We start with a 70-residue minibinder that lays two helices against its target, a RidA family protein from Alphaproteobacteria. Every structure and outcome here is inferred by computation, and none is measured.

The target: MPPSSRPSSIRRLEPTGRLSQAVVWRGLVRISGQVAGERPPADIEAQTRLVLERLDTRLAEAGTDRLHLLSAEVFLADMADFAAMNRVWEAWIDPQAQPARITVQTPMTRPDWRVAVAAWAVLPER

The starting binder: SEAQRQRALAFLRRHFAALLKIYDKNKDTKSSSYSKERIIGIAKWNAEYLGVPESDPVLQEFIRQLRARQ

Predicted starting complex, target first:
């Protein structure tokens, strides 16, 4: 039985004990919030580059890429970082394949994480 | 169709190049969960999803390249 033919087949990628880094179901991809790791750089632009690099890794693991993003949720510890985050985002995103996006300010689960990004994407057409 | 097959193979070539980069970047980190076996599993699943058989030369060449890597 091909694994992709089952409606209830859910593929769970890179579990961390508490969550999956990505979940794939019927061509829909949900990626957990990506953060700048255990030793994040202090600089917000450097953190954002690392977060987006990790997002690229999750997309590739799922079998897709940033050209297939549907939406992104950006979380900032401080909205004062909005312009700096956007400089990195705009250099990273394909100008012909921008996803829907929301950016919100929220406390992070660690004080040294300044940005997190979660996303939805789709697999390439079969 | 032949068009679907060629589109799938074009995507897979780019995708496999990305997977090799991910392996190279993460192979020396102690906290990395990326083994050759896991990456091969990802590649096989993605090829199957797009209707490309495991015997296809594009997938087999990727597997050979990954297995040969330090």
């Amino acid at each position: 039985m091909p694994p992709s033919s089952r409606p209830s087949s859910i593929r769970r990628l890179e579990p961390t004990g508490r969550l999956s880094q990505a979940v794939v179901w019927r061509g829909l991809v949900r990626i957990s919030g990506q953060v700048a790791g255990e030793r994040p750089p202090a600089d917000i632009e450097a953190q954002t580059r690392l977060v987006l690099e990790r997002l690229d890794t999750r997309l590739a693991e799922a079998g897709t890429d940033r050209l297939h993003l549907l939406s992104a949720e950006v979380f900032l510890a401080d909205m004062a970082d909005f312009a700096a985050m956007n400089r990195v985002w705009e250099a990273w995103i394909d100008p012909q394949a921008q996803p829907a996006r929301i950016t919100v300010q929220t406390p992070m689960t660690r004080p040294d994480w300044r940005v997190a990004v979660a996303a939805w994407a789709v697999l390439p057409e079969r | 169709s032949e068009a679907q097959r060629q589109r799938a193979l074009a995507f897979l070539r780019r995708h496999f190049a990305a997977l090799l980069k991910i392996y190279d970047k993460n192979k020396d980190t102690k906290s990395s969960s990326y083994s050759k076996e896991r990456i091969i599993g990802i590649a096989k699943w993605n090829a199957e999803y797009l209707g490309v058989p495991e015997s296809d030369p594009v997938l087999q060449e990727f597997i050979r390249q990954l297995r040969a890597r330090q």

On binder helix 1, F11 rests against target G63, T64 and P124. Binder H15, L19 and I22 follow the target surface from G63 past A60 to T57, and binder K25 forms a salt bridge with target E53. Helix 2 brings S33 and R38 to target E14, I42 to target E61, W45 to target R11 and L123, and Y49 to target L123 and R126.

We compare each mutant with its parent, the best design so far. All replacements are in the binder.

## Mutant 1

Y34R + Y49L ranks far worse. In the parent, both tyrosines reach out from helix 2: Y34 touches target T57 and hydrogen-bonds to target R58, while Y49 lies against target L123 and R126. The mutant cannot be placed reliably, and we cannot divide the blame.

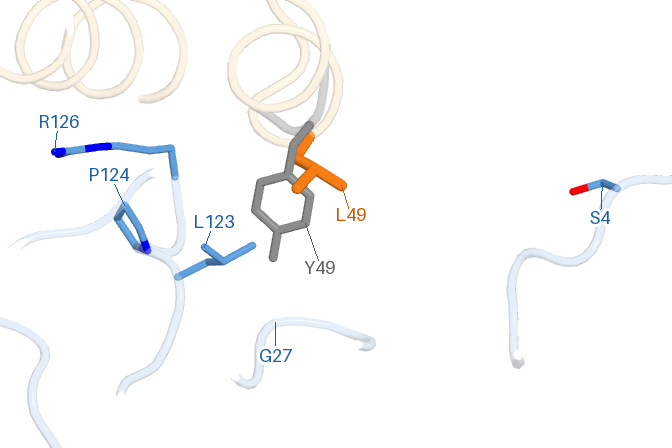
Y49L, with the old side chain gray, the new one orange, and target S4, G27, L123, P124 and R126 blue. Only one of the repeated predictions is pictured each time, with dashes for its possible hydrogen bonds; the discussion ignores those that don't recur across predictions.

## Mutant 2

Y34A + R38K ranks better and becomes the parent. Y34's contacts and R38's salt bridge to target E14 disappear, and neither new residue touches the target consistently. Nearby, binder S33 switches its hydrogen bond from target E14 to E61, and binder S32 takes over the vacated partner. Smaller side chains may let this end of helix 2 resettle.

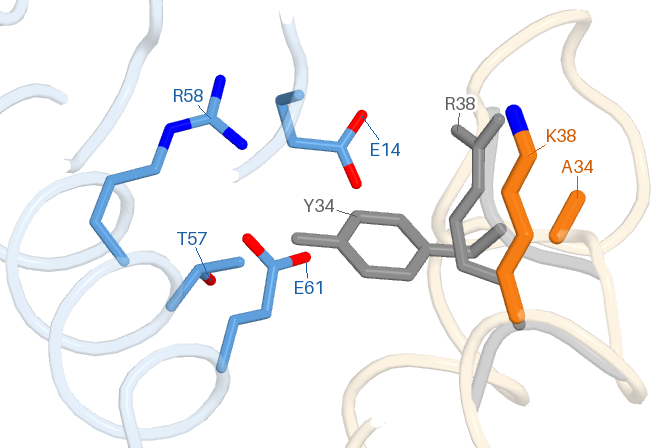
Y34A + R38K beside target E14, T57, R58 and E61.

## Mutant 3

With I42W + L50K, the design ranks far worse. On helix 2, W42 reaches beyond target E61 to L13 and E14, while binder K50 trades packing against target P124 for a hydrogen bond to the target's E125 backbone. But both serine hydrogen bonds vanish, and binder F11 leaves target T64. Perhaps the bulky tryptophan displaces its neighbours.

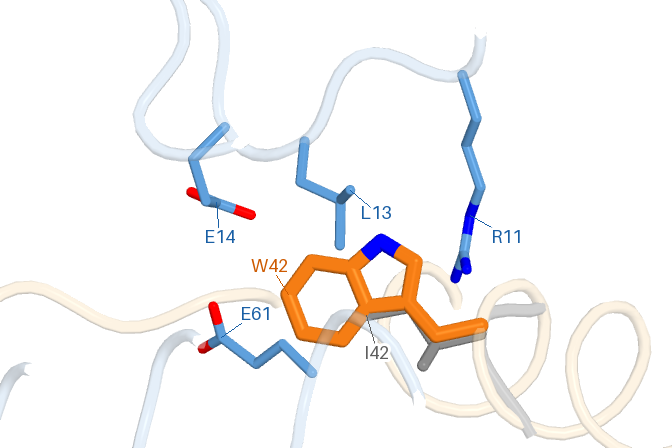
I42W with target R11, L13, E14 and E61.

## Mutant 4

K25R + W45Y ranks better, so we carry both forward. On helix 1, arginine keeps lysine's packing and salt bridge with target E53. On helix 2, the smaller ring stays against target R11 but gives up target L123. These contacts do not explain the gain.

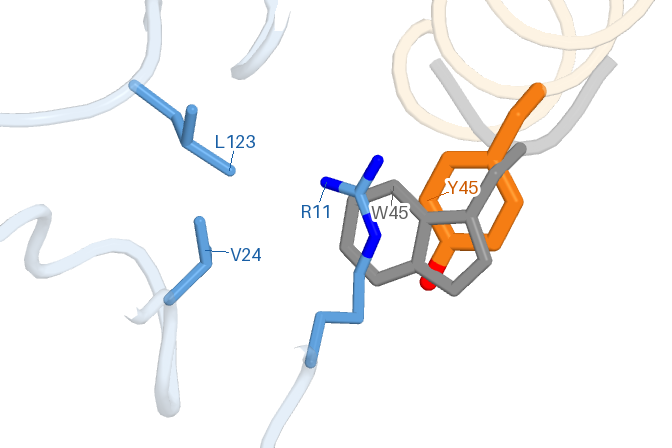
W45Y near target R11, V24 and L123.

## Mutant 5

Next, L19E + R25L ranks far worse, with no dependable placement. In the parent's helix 1, L19 covers target A60 and R25 pairs with target E53. A charge beside alanine's methyl group could be costly, as could removing the acid's positive partner.

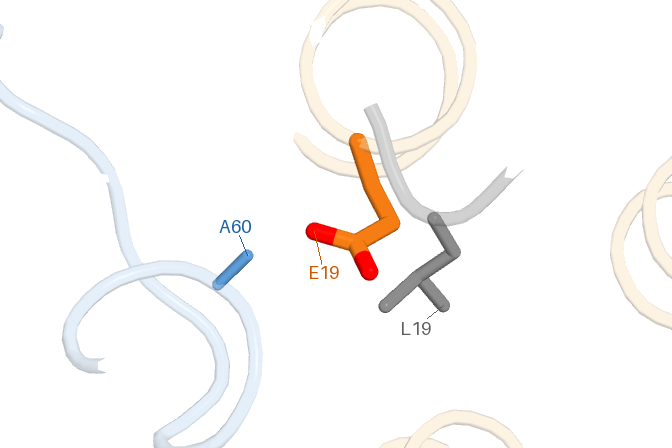
L19E beside target A60.

## Mutant 6

The single replacement Y49Q ranks worse. Tyrosine lies against target L123 and R126, whereas glutamine only grazes the arginine. This target loop seems to prefer a broad ring to a flexible polar chain.

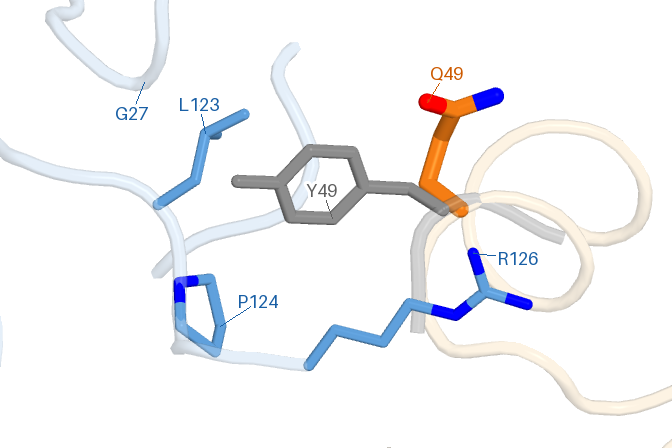
Y49Q with target G27, L123, P124 and R126.

## Mutant 7

K38D + Y45F ranks far worse, and its position on the target is uncertain. In the current parent, K38 does form a salt bridge with target E14, so aspartate would probably be repelled. Binder Y45, against target R11, loses its hydroxyl too, an effect we cannot separate.

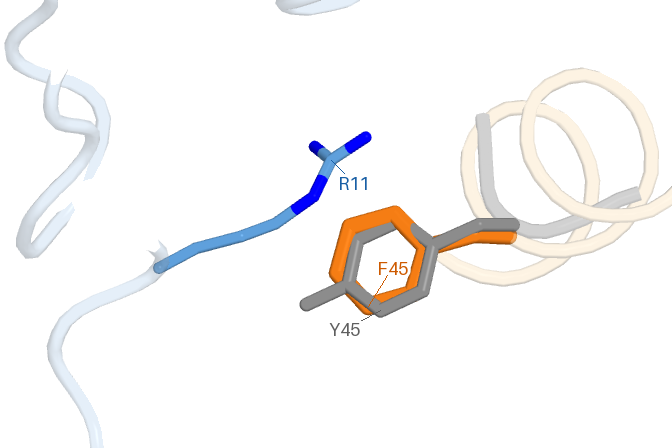
Y45F next to target R11.

## Mutant 8

Together, Q4K + Y49H rank worse. On helix 1, Q4 only brushes target R126, while K4 leans on it and hydrogen-bonds to its backbone. H49 keeps tyrosine's packing partners and makes hydrogen bonds with target P124 and R126. The added contacts leave the drop unexplained, though the smaller ring may matter.

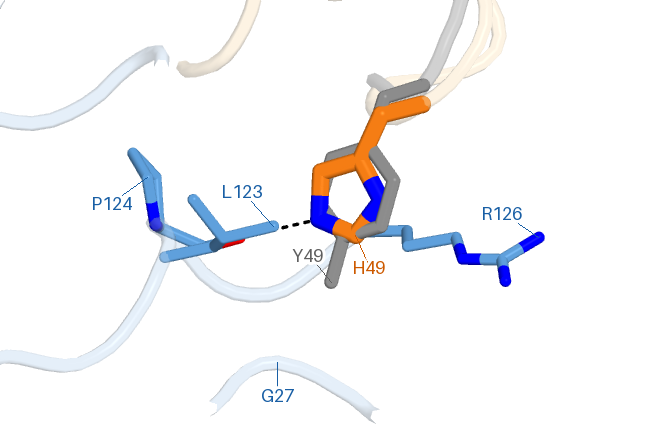
Y49H among target G27, L123, P124 and R126.

## Mutant 9

Q4R + S35I ranks better and gives us a new parent. Where glutamine hardly reaches, the longer R4 lies along target R126 and hydrogen-bonds to its backbone. Position 35, on helix 2, has no lasting contact before or after, and binder S32 and S33 lose their hydrogen bonds. R4 is a plausible contributor, but it is not tested alone.

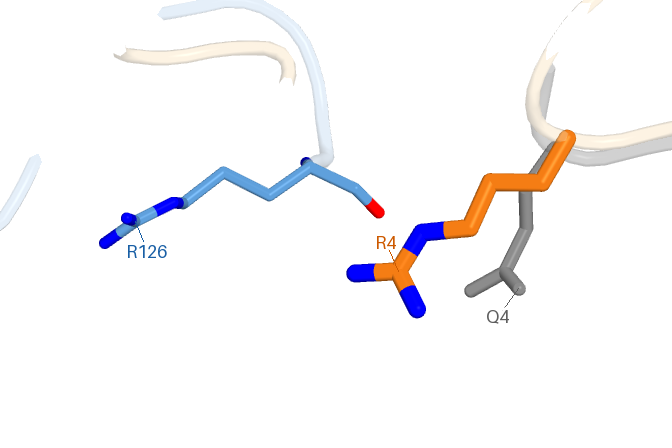
Q4R alongside target R126.

## Mutant 10

The pair F11Y + L50E ranks far worse, and no convincing complex emerges. The parent's F11 nestles among target G63, T64, H68 and P124, and its L50 touches target R126. Both replacements add polarity to packed surfaces, which may make shedding water costlier.

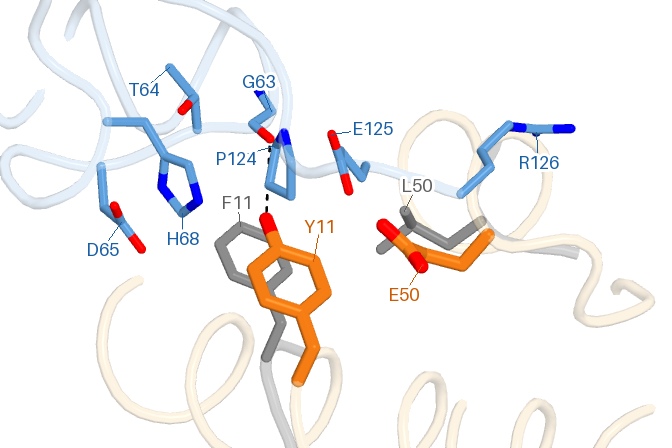
F11Y + L50E with target G63 to D65, H68 and P124 to R126.

## Mutant 11

N46T ranks better, and we keep it. Like asparagine, threonine sits against target G63. The differences lie elsewhere on helix 2: K38 gains a salt bridge to target E61, and L50 meets target P124. A compact, branched side chain may seat the helix more snugly over the glycine.

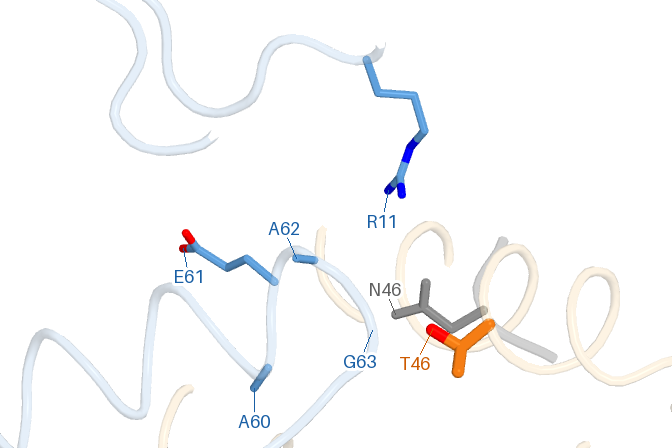
N46T facing target R11 and A60 to G63.

## Mutant 12

R4N + F11V ranks far worse and has no trustworthy placement. Both helix 1 side chains get shorter. Asparagine may fall short of target R126, and valine probably cannot span target G63, T64, H68 and P124 as phenylalanine does.

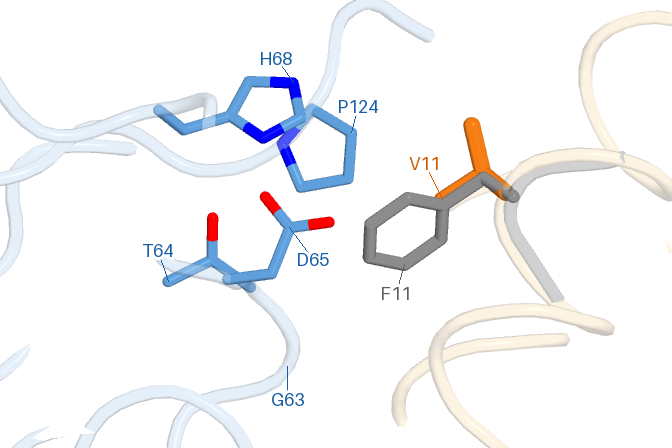
F11V, laid onto the parent's pose, with target G63 to D65, H68 and P124.

## Mutant 13

For F11M + L50F, the ranking is far worse. Both original residues touch target P124, from different helices. The mutant's arrangement is unresolved, but a ring at binder position 50 apparently cannot stand in for one at 11.

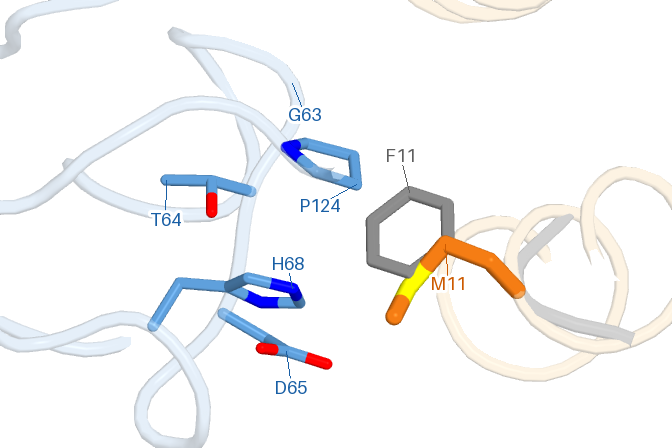
F11M, superimposed on the parent's pose, near target G63 to D65, H68 and P124.

## Mutant 14

R7Q + T46F ranks far worse, without a reliable fit to inspect. In the parent, R7 on helix 1 merely skims target R126, while T46 sits directly over target G63. Crowding by the large ring is a reasonable guess, though R7Q may contribute.

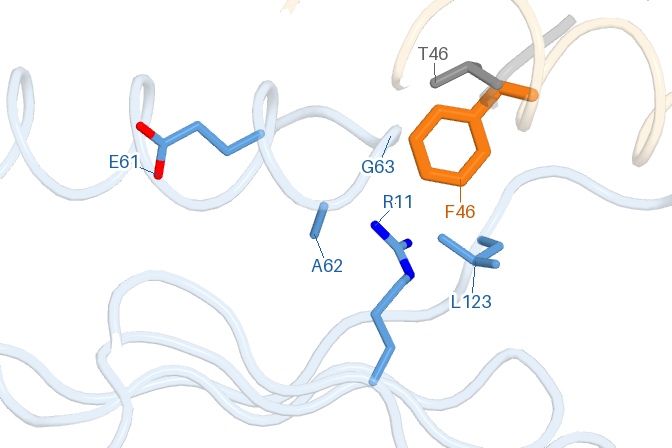
T46F with target R11, E61 to G63 and L123.

## Mutant 15

On its own, Y49F ranks worse. The ring still meets target L123 and R126, the binder backbone still bonds to that arginine, and binder L19 gains contact with target A60. What goes is the hydrogen bond to the backbone of target P124, suggesting that tyrosine's hydroxyl matters.

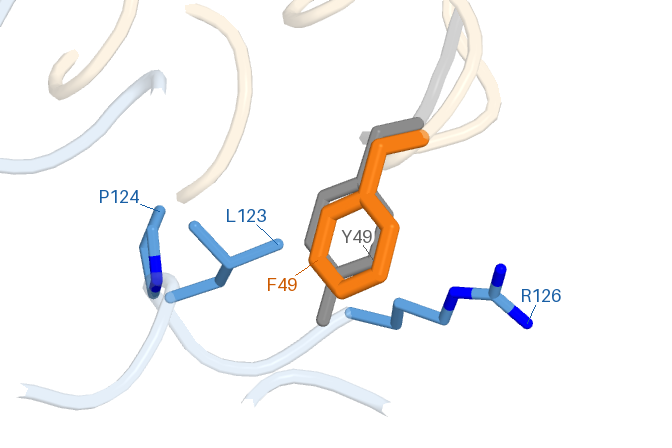
Y49F against target L123, P124 and R126.

## Mutant 16

H15E + I22Q ranks far worse, leaving the binder's placement unclear. On the parent's helix 1, H15 covers target A60 and G63, and I22 covers target T57. Glutamate may be unwelcome near this acidic surface, and glutamine may pack less well than isoleucine.

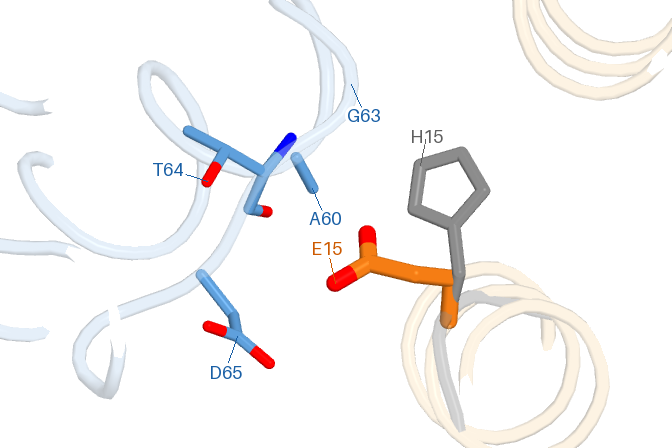
H15E, overlaid on the parent's pose, with target A60 and G63 to D65.

## Mutant 17

F11Y alone ranks worse. The ring stays against target H68 and P124, but packing at target G63 and T64 gives way to hydrogen bonds with their backbone. These may not repay the cost of burying a hydroxyl. The larger fall for F11Y + L50E suggests that L50E adds harm, although the parents differ.

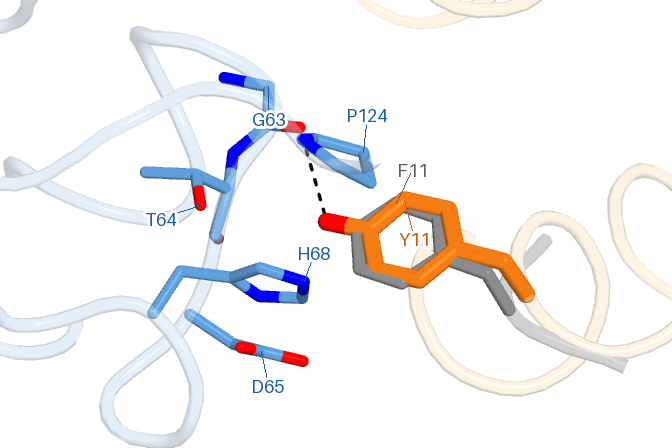
F11Y amid target G63 to D65, H68 and P124.

## Mutant 18

With I22H, the design ranks worse. Histidine keeps the contact with target T57 and adds a hydrogen bond to target E61, while binder L19 picks up target A60. The contacts offer no clear cause; a branched, nonpolar side chain may simply fit better.

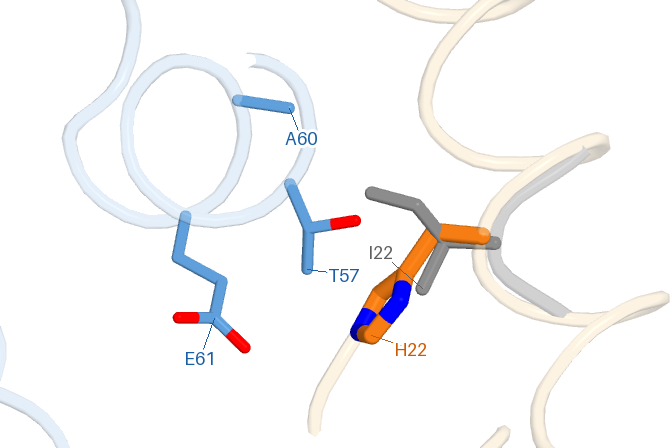
I22H beside target T57, A60 and E61.

## What this target wants

The best design is mutant 11, carrying Q4R + K25R + Y34A + S35I + R38K + W45Y + N46T. It ranks far better than the start, and its interface is predicted with confidence.

Its sequence: SEARRQRALAFLRRHFAALLKIYDRNKDTKSSSAIKEKIIGIAKYTAEYLGVPESDPVLQEFIRQLRARQ

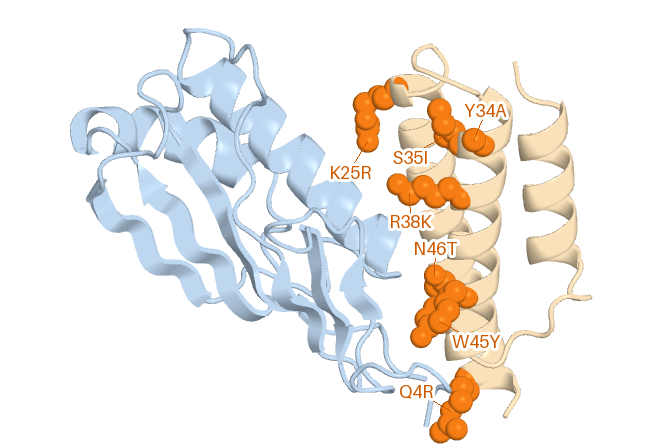
The final complex, with the target pale blue, the binder pale orange and side chains that differ from the start as orange spheres.

So what do the predictions favor? The clearest lessons come from single replacements. Binder position 11 prefers phenylalanine among target G63, T64, H68 and P124. Position 49 prefers tyrosine, with its ring against target L123 and R126 and its hydroxyl at the target's P124 backbone. Compact T46 suits target G63, and nonpolar I22 suits target T57.

Paired replacements support the rest less directly. The predictions favor positive side chains facing the target's acids: binder R25 at target E53, and binder K38 at target E14 and E61. The packing is completed by a long R4 at target R126, H15 over target A60 and G63, aromatic Y45 at target R11, and aliphatic I42 and L50 at target E61 and P124, respectively.

With the same caution, they argue against acids at binder positions 15, 19, 38 and 50, bulky rings at 42, 46 and 50, and losing the ring at 11 or 49. They also give us little reason to disturb a well-fitting side chain just to gain a hydrogen bond.